# Reshaping a nanobody against a CGNR zinc finger protein

The target was a zinc finger CGNR domain-containing protein from Pseudomonadota.

Target sequence: MKTNTLDDLALVGDNDALNMINTVVKIDGNLIDRWSSTEQLIYWLNKVAGIIVPDDLHSSSALLEKAKELREITRVLIQQKKEGHSLDIEPLNAFLHKASRWLNLEYDANQSLIVTHHYAKHSPEQVLAPLAEATAKLIAQEDFSLVKHCEHKDCVLWFYDKTKAHKRRWCSMKVCGNRHKVMKFRKKQATL

Starting nanobody: DVQLVESGGGSVQAGGSLRLSCAASGKTSSIKLMGWFRQAPGKEREGVAAGYRYSDFTYYADSVKGRFTVSLDNAENTVYLQMNSLKPEDTALYYCAASSSYPYSPLDPSKYNYWGQGTQVTVSS

Co-folded model of the target and the binder:
Amino acid sequence: MKTNTLDDLALVGDNDALNMINTVVKIDGNLIDRWSSTEQLIYWLNKVAGIIVPDDLHSSSALLEKAKELREITRVLIQQKKEGHSLDIEPLNAFLHKASRWLNLEYDANQSLIVTHHYAKHSPEQVLAPLAEATAKLIAQEDFSLVKHCEHKDCVLWFYDKTKAHKRRWCSMKVCGNRHKVMKFRKKQATL
Amino acid sequence: DVQLVESGGGSVQAGGSLRLSCAASGKTSSIKLMGWFRQAPGKEREGVAAGYRYSDFTYYADSVKGRFTVSLDNAENTVYLQMNSLKPEDTALYYCAASSSYPYSPLDPSKYNYWGQGTQVTVSS
């Protein structure tokens, strides 16, 4: 496996909640968790989710535990909604209820007024609150016909189809699109 | 309240196969995770395989990966364990278990609320 394959997959969800559940990938039949340590989680939160974790939580096993819990809650909600089942919303609401956030009116670089969102970050759930909110918005507000599972049978990734024709099939053409082409070639060879 | 009933245990020669079943009844809407655990005499109960309901993700102990397959039938509230290529060290009392939460460690027995009575699996050499 090439190391930049995991880097290529970090943003394929085109949505913060989907990028979060895509931190578990399947490669050569094995599930690989990108959140392999609190340090790796903090790196991901910063670089992918835009969340800066306070120093006093950098060694917290509770942060990693709560992040993995939120990820599973999110994955189950997405699958329930996609399959038309009743949604198990109470675990997500437990995260949302611990959030503490406020708005600021600020000037941007062009001296235009903008509204910014700020979150308290005194606990793991508060640090993760922007992701819990992204999950809630995805579930409640987005067109779920555009929330899609990658069509490759050995792939576990999800994406929001932002393409104009809404006919995207793969999490990434570079990865799963190519796996499909190679598999079709091998099937043709095997029937000889 | 949730009740779990296992079936399918028995004796088999090394290299053989068994299929365990576990049916849940009662307040089954509260079940979020189902799994299989085992306990050999004198040893701690250990996680074997587990799956969240309405999720494609399954989790396995390293010692059974590639040999055992867990599957869930959400409509029938039933979890199955297909055990292939059985070894004498797989001999144990196998428990079905269910959790009403989403634990970060789905093979940790302390995270499970409901337990079956167990079914014996004996693998002779």

Every structure and outcome here was predicted by computer, and nothing was measured in a lab.

## The CDR loops and the target's helices

Round 1 paired D56H in CDR2 with Y104W in CDR3 (numbering is sequential along each chain). Asp56 had a backbone hydrogen bond with target Gln79, while Tyr104 hydrogen-bonded to target Glu65 and rested against it and Lys68. The predicted effect was about neutral, so the starting design remained the parent, the best design so far. His56 hydrogen-bonded to target Gln79 and Glu83, and binder Tyr59 to target Glu72, but Trp104 lost the Glu65 contact. Gains and losses may have cancelled.

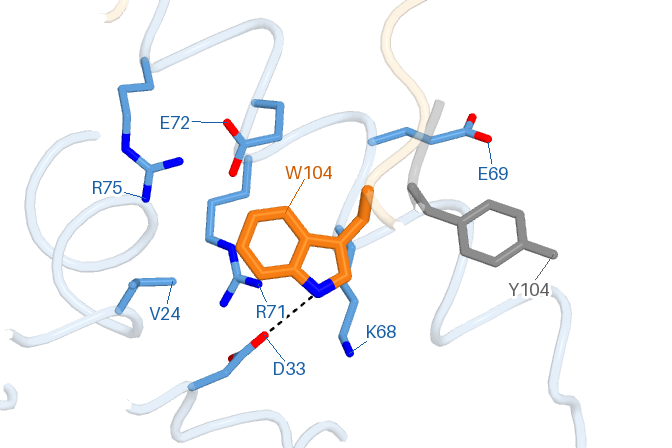
Y104W near target Lys68, Glu69 and Glu72, with the old side chain in gray, the new one in orange and target residues in blue. Dashes in these pictures mark polar contacts in a single prediction; the description keeps to bonds found in a majority of the models.

Round 2 tried Y52F and K111E. Tyr52 lay against target Glu72, and Lys111 had no lasting contact with the target. The calculation strongly disfavored the pair and could not place the nanobody reliably. Either losing the hydroxyl or adding negative charge near a glutamate-rich helix could have been responsible.

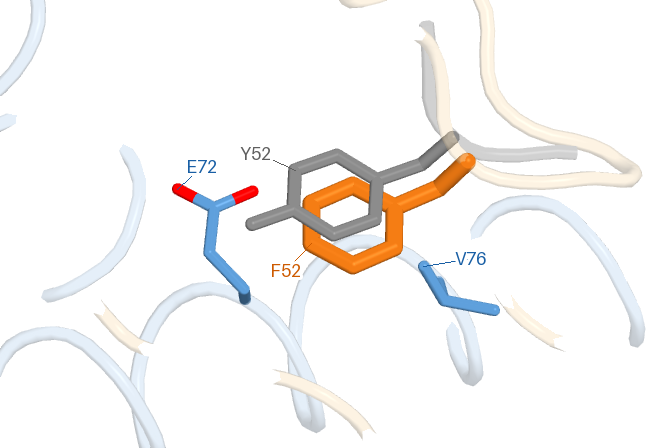
Y52F beside target Glu72 and Val76.

In round 3, R53F and S55N changed two peripheral residues: Arg53 grazed target Val76, and Ser55 brushed target Arg75, Val76 and Gln79. The predicted effect was negative. No dependable binding arrangement emerged, and such light contacts did not explain the loss.

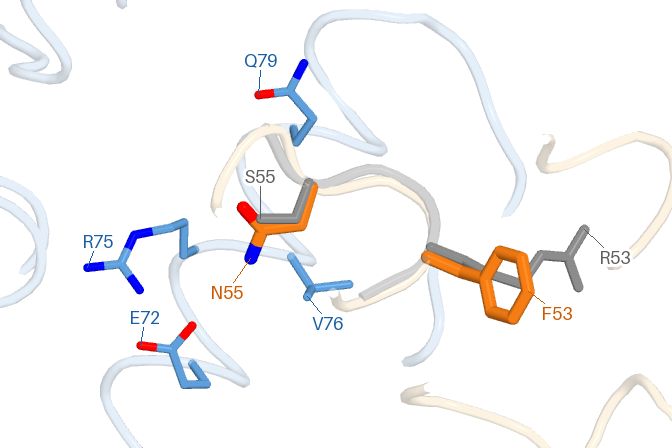
S55N and R53F with target Glu72, Arg75, Val76 and Gln79.

Round 4 combined S55K, at that lightly engaged serine, with F57S, whose original ring nestled against target Val24, Arg75 and Val156. This variant was expected to be a much weaker binder, and its position on the target was uncertain. Serine probably left the nonpolar patch uncovered, and the lysine may have been repelled by target Arg75.

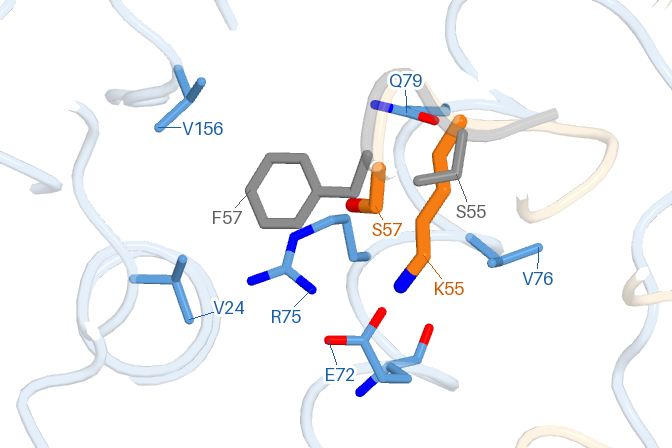
F57S and S55K, overlaid on the parent's pose, near target Val24, Arg75 and Val156.

Round 5 brought R53V and Y104K, replacing the arginine near target Val76 and the tyrosine on target Glu65 and Lys68. Together they were predicted to diminish binding sharply, leaving no trustworthy model of the complex. Lysine might seem a natural partner for Glu65, but the target's neighboring Lys68 could make that spot unwelcoming to a long, positive side chain.

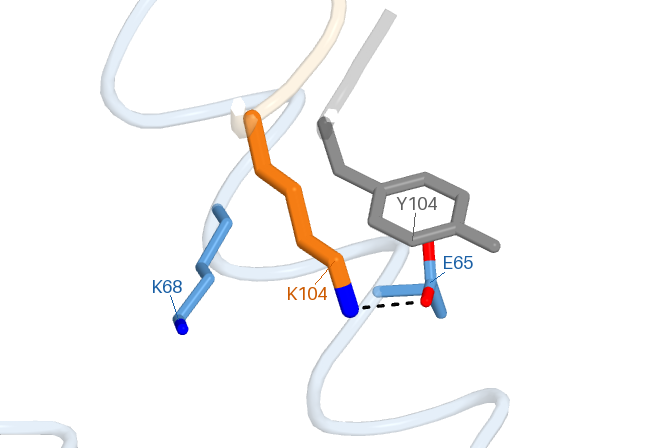
Y104K next to target Glu65 and Lys68.

Round 6 made K32N in CDR1 along with D56L. Lys32 had formed a salt bridge with target Asp88, and Asp56 its backbone bond with target Gln79. The predicted effect was strongly negative, with no clear pose. Neutral asparagine cannot form a salt bridge, which was a plausible cost, though the leucine's share was unknown.

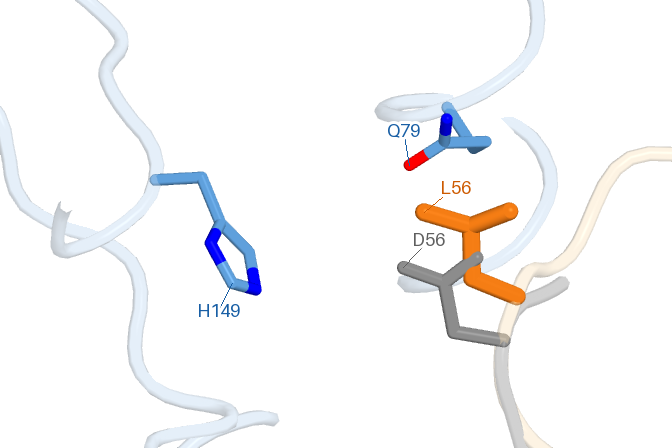
D56L with target Gln79 and His149.

In round 7, D56V and Y104R replaced the aspartate bonded to target Gln79 and the tyrosine against target Glu65 and Lys68. The combination was heavily disfavored by the calculation. Its contacts could not be read with confidence, but the result echoed round 5, suggesting that a positive side chain suited binder position 104 poorly.

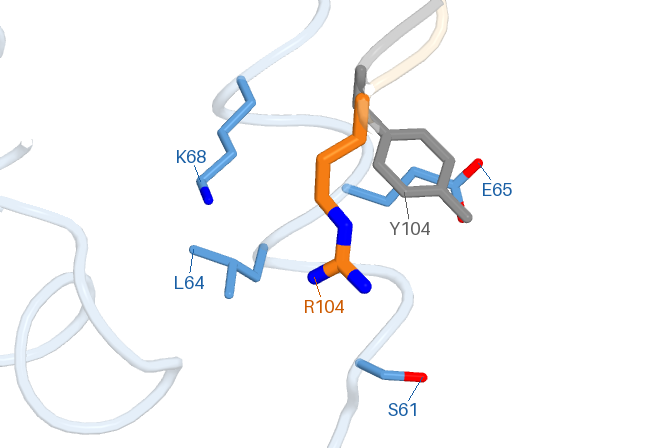
Y104R among target Ser61, Leu64, Glu65 and Lys68.

## Around target Asp88, Glu72 and His85

Round 8 introduced K32R and D56H, at the lysine paired with target Asp88 and the aspartate next to target Gln79. The pair was predicted to boost binding, and this variant became the parent. Arg32 kept the Asp88 salt bridge, added one to target Glu90 and leaned on target Pro91. As in round 1, His56 bonded to target Gln79 and Glu83, and binder Tyr59 to target Glu72. Arginine's broad charged head can span neighboring acids, which may explain the gain, although neither substitution was tested alone.

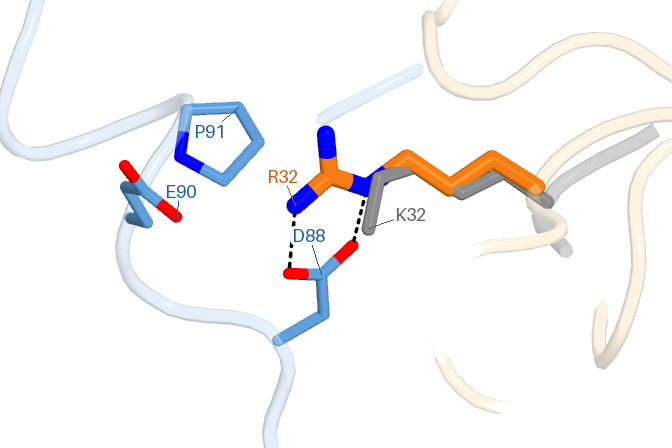
K32R with target Asp88, Glu90 and Pro91.

Round 9 exchanged two tyrosines through Y52N and Y104K. The first had touched target Glu72, the second target Glu65 and Lys68. A far weaker binder was expected, and the model found no convincing placement. Both aromatic surfaces were gone, and Y104K had already been part of a disfavored pair, so the asparagine's own effect was unclear.

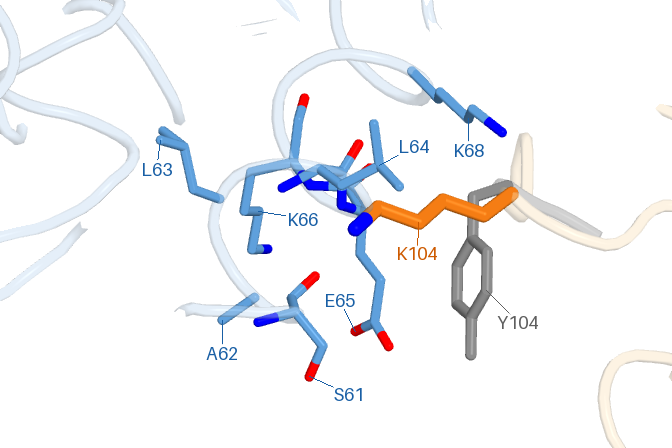
Y104K, superimposed on the parent's pose, near target Leu64, Glu65 and Lys68.

Round 10 tested Y52R and Y54F, where Tyr52 met target Glu72 and Tyr54 lay against target Gln80 and His85. The calculation strongly disfavored the variant and left its pose unresolved. An arginine beside a glutamate was evidently no guarantee of a gain. The shape of Tyr52 may have mattered more than charge, or the hydroxyl of Tyr54 may have been missed.

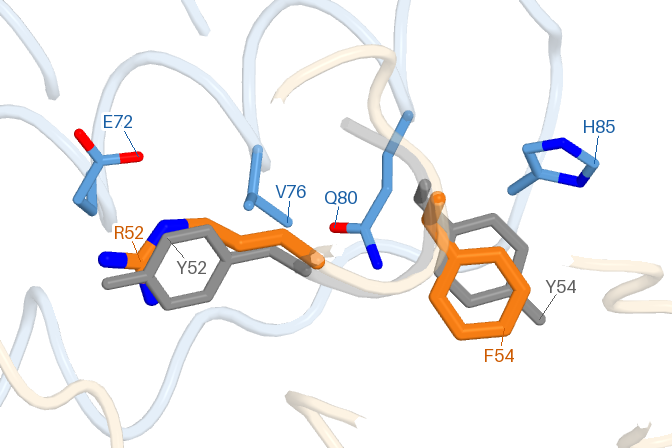
Y54F and Y52R, placed on the parent's pose, with target Glu72, Val76, Gln80 and His85.

Round 11 coupled the reversion R32K with Y54H. Arg32 had engaged target Asp88, Glu90 and Pro91, and Tyr54 target Gln80 and His85. The predicted effect was large and negative. Lys32 retained only the Asp88 salt bridge, while His54 merely skimmed target Val76, Gln79 and Gln80. Both smaller side chains covered less of the target, and both may have contributed.

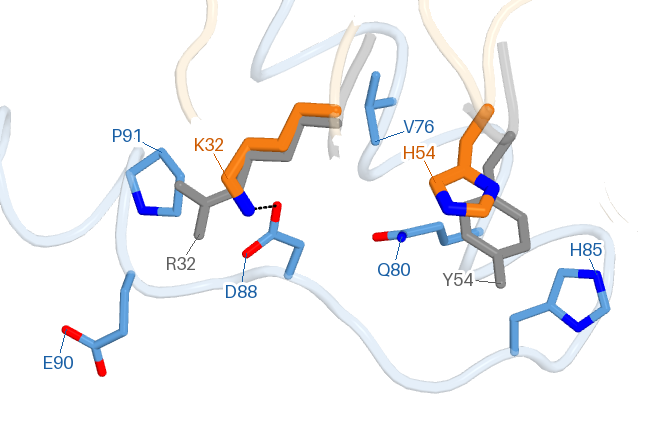
Y54H and R32K with target Gln80, His85, Asp88, Glu90 and Pro91.

## From target Glu65 to Pro91

Round 12 joined R53F with Y104G. Arg53 had only grazed target Val76, whereas Tyr104 had bonded to target Glu65 and pressed against Lys68. The substitutions were predicted to boost binding greatly, and both were carried forward.

Phe53 still made only glancing contact with Val76, but CDR3 now met target Glu65 differently. Gly104 made a backbone hydrogen bond to it, binder Ser105 added backbone and side-chain hydrogen bonds, and binder Lys111 formed a salt bridge. Removing the bulky ring probably let the loop settle around the glutamate, although a contribution from Phe53 could not be excluded.

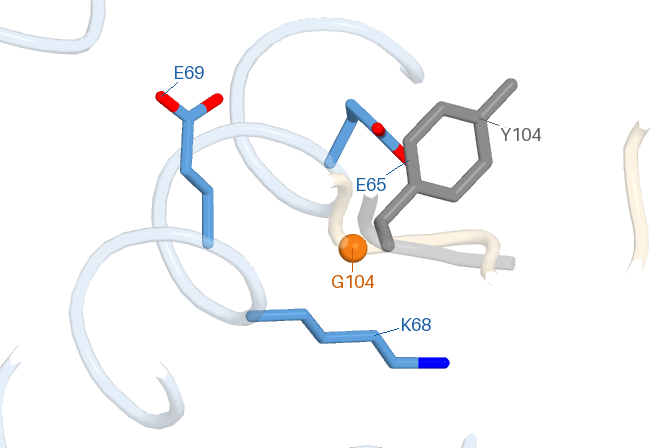
Y104G beside target Glu65, Lys68 and Glu69.

Round 13 applied R32K and G104R. In the new parent, Arg32 contacted target Asp88 and Pro91, and the Gly104 backbone bonded to target Glu65. Binding was predicted to diminish steeply, and no reliable complex was obtained. An arginine at 104 may have crowded the loop or been repelled by target Lys68, with the lysine at 32 possibly adding to the cost.

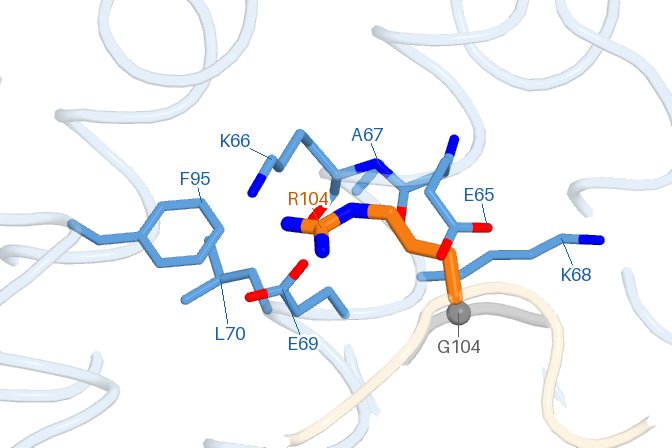
G104R, mapped onto the parent's pose, near target Glu65, Lys68, Glu69 and Phe95.

In round 14, R32N and Y54H altered the arginine on target Asp88 and Pro91 and the tyrosine on target Gln80 and His85. The result was expected to be a weaker binder. Asn32 made no persistent contact, His54 rested on target Val76 instead, and binder His56 lost its hold on target Gln79. Those losses probably explained the decline, though not why it was milder than in round 11, which had a different parent.

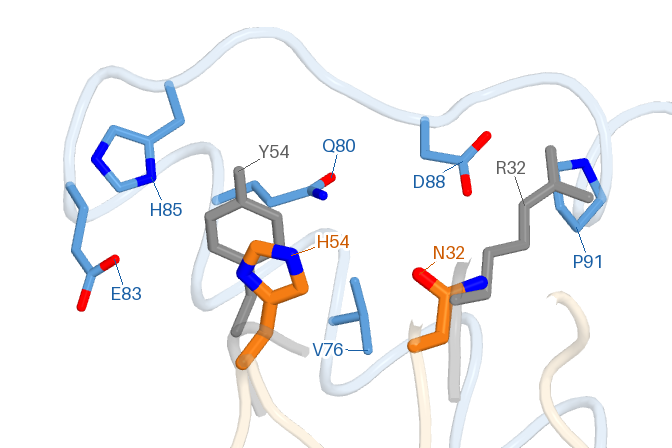
Y54H and R32N with target Val76, Gln80, His85, Asp88 and Pro91.

## CDR2 and the surface near target Val156

Round 15 made the adjacent substitutions H56I and F57V. His56 had lain against target Gln79 and hydrogen-bonded to it, and Phe57 had covered target Val24, Arg75 and Val156. The calculation favored this variant, which became the parent.

Ile56 now sat against target His149 and Val156, and Val57 against target Leu31, Arg75 and Val156. Binder Tyr59 gained packing against target Glu72, while binder Tyr102 lost its packing against target Asp88. The two branched, nonpolar side chains seemed to fit this patch well as a pair. Leucine and valine at 56 had appeared in disfavored variants, but with other partner substitutions and with Phe57 still present.

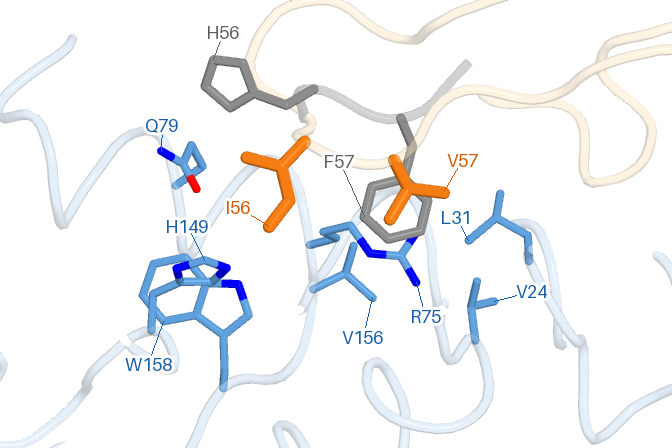
F57V and H56I among target Val24, Leu31, Arg75, Gln79, His149 and Val156.

Round 16 installed serines through Y52S and V57S, where Tyr52 touched target Glu72 and Val57 touched target Leu31, Arg75 and Val156. The predicted effect was severely negative, and the nanobody's placement became uncertain. Small, polar serine probably could not replace the lost packing, in keeping with the earlier losses involving position 52 and with F57S in round 4.

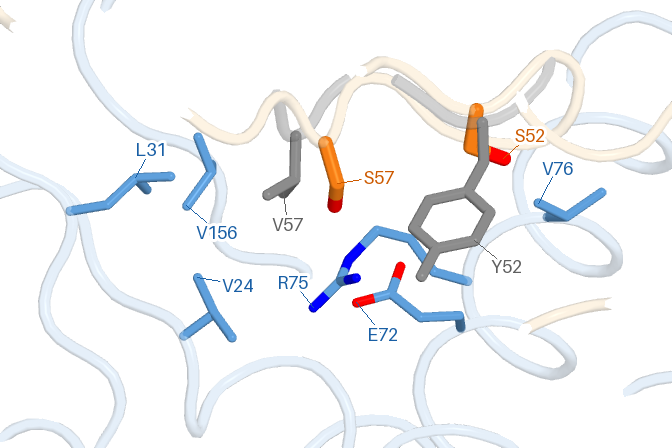
V57S and Y52S, overlaid on the parent's pose, with target Leu31, Glu72, Arg75 and Val156.

Round 17 combined Y54I and S55E. Tyr54 lay on target Gln80 and His85, and Ser55 lightly brushed target Glu72, Arg75 and Val76. This design was expected to be a much weaker binder. Ile54 still reached target Gln80 and His85, plus Gln79, but Glu55 found no stable partner. Binder Ile56 lost its packing against target His149, as did binder Tyr59 against target Glu72. The altered shape at 54, or an acid close to Glu72, may have displaced CDR2.

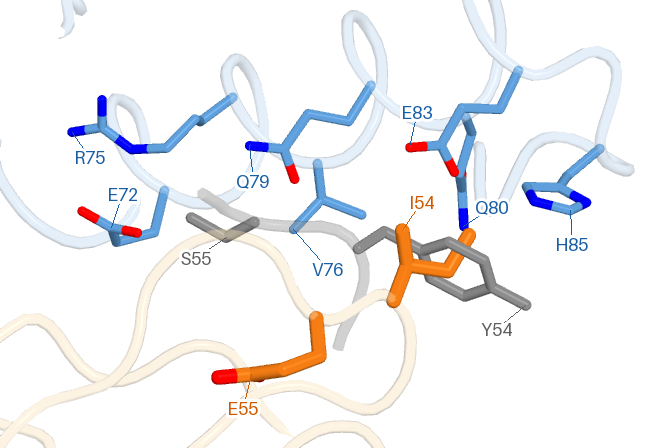
Y54I and S55E with target Glu72, Arg75, Gln79, Gln80 and His85.

## The interface as a whole

The best design came from round 15 and carried K32R, R53F, D56I, F57V and Y104G relative to the start. It was predicted to be a far stronger binder than the starting nanobody, with a confidently modelled interface.

Final sequence: DVQLVESGGGSVQAGGSLRLSCAASGKTSSIRLMGWFRQAPGKEREGVAAGYFYSIVTYYADSVKGRFTVSLDNAENTVYLQMNSLKPEDTALYYCAASSSYPGSPLDPSKYNYWGQGTQVTVSS

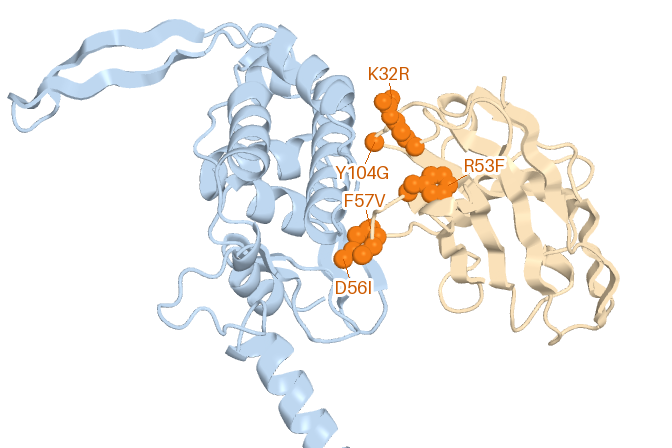
The whole final complex, with the target in pale blue, the binder in pale orange and the side chains that differ from the start as orange spheres.

The predictions favored a binder that engaged the target's acidic residues while covering the nonpolar surface nearby. Arginine was preferred at binder position 32, against target Asp88 and Pro91. In CDR3, the best arrangement had glycine at 104, with its backbone, Ser105 and Lys111 gathered around target Glu65. In CDR2, it had branched, nonpolar residues at 56 and 57 over target Leu31, His149 and Val156.

Binder tyrosines carried much of the rest: Tyr52 and Tyr59 on target Glu72, Tyr54 on target Gln80 and His85, and Tyr102 on target Glu72, Ile73, Val76 and Pro91, with a hydrogen bond to Asp88. Tyr59, Tyr102 and Ser105 were never varied, so their importance rested on modelled contacts alone.

The calculation disfavored variants that replaced Tyr52 or Tyr54, swapped Ser55 for something larger, shortened Arg32, put serine at 57, placed lysine or arginine at 104, or reversed the charge at 111. Because substitutions always came in pairs, these are patterns to avoid rather than verdicts on single residues.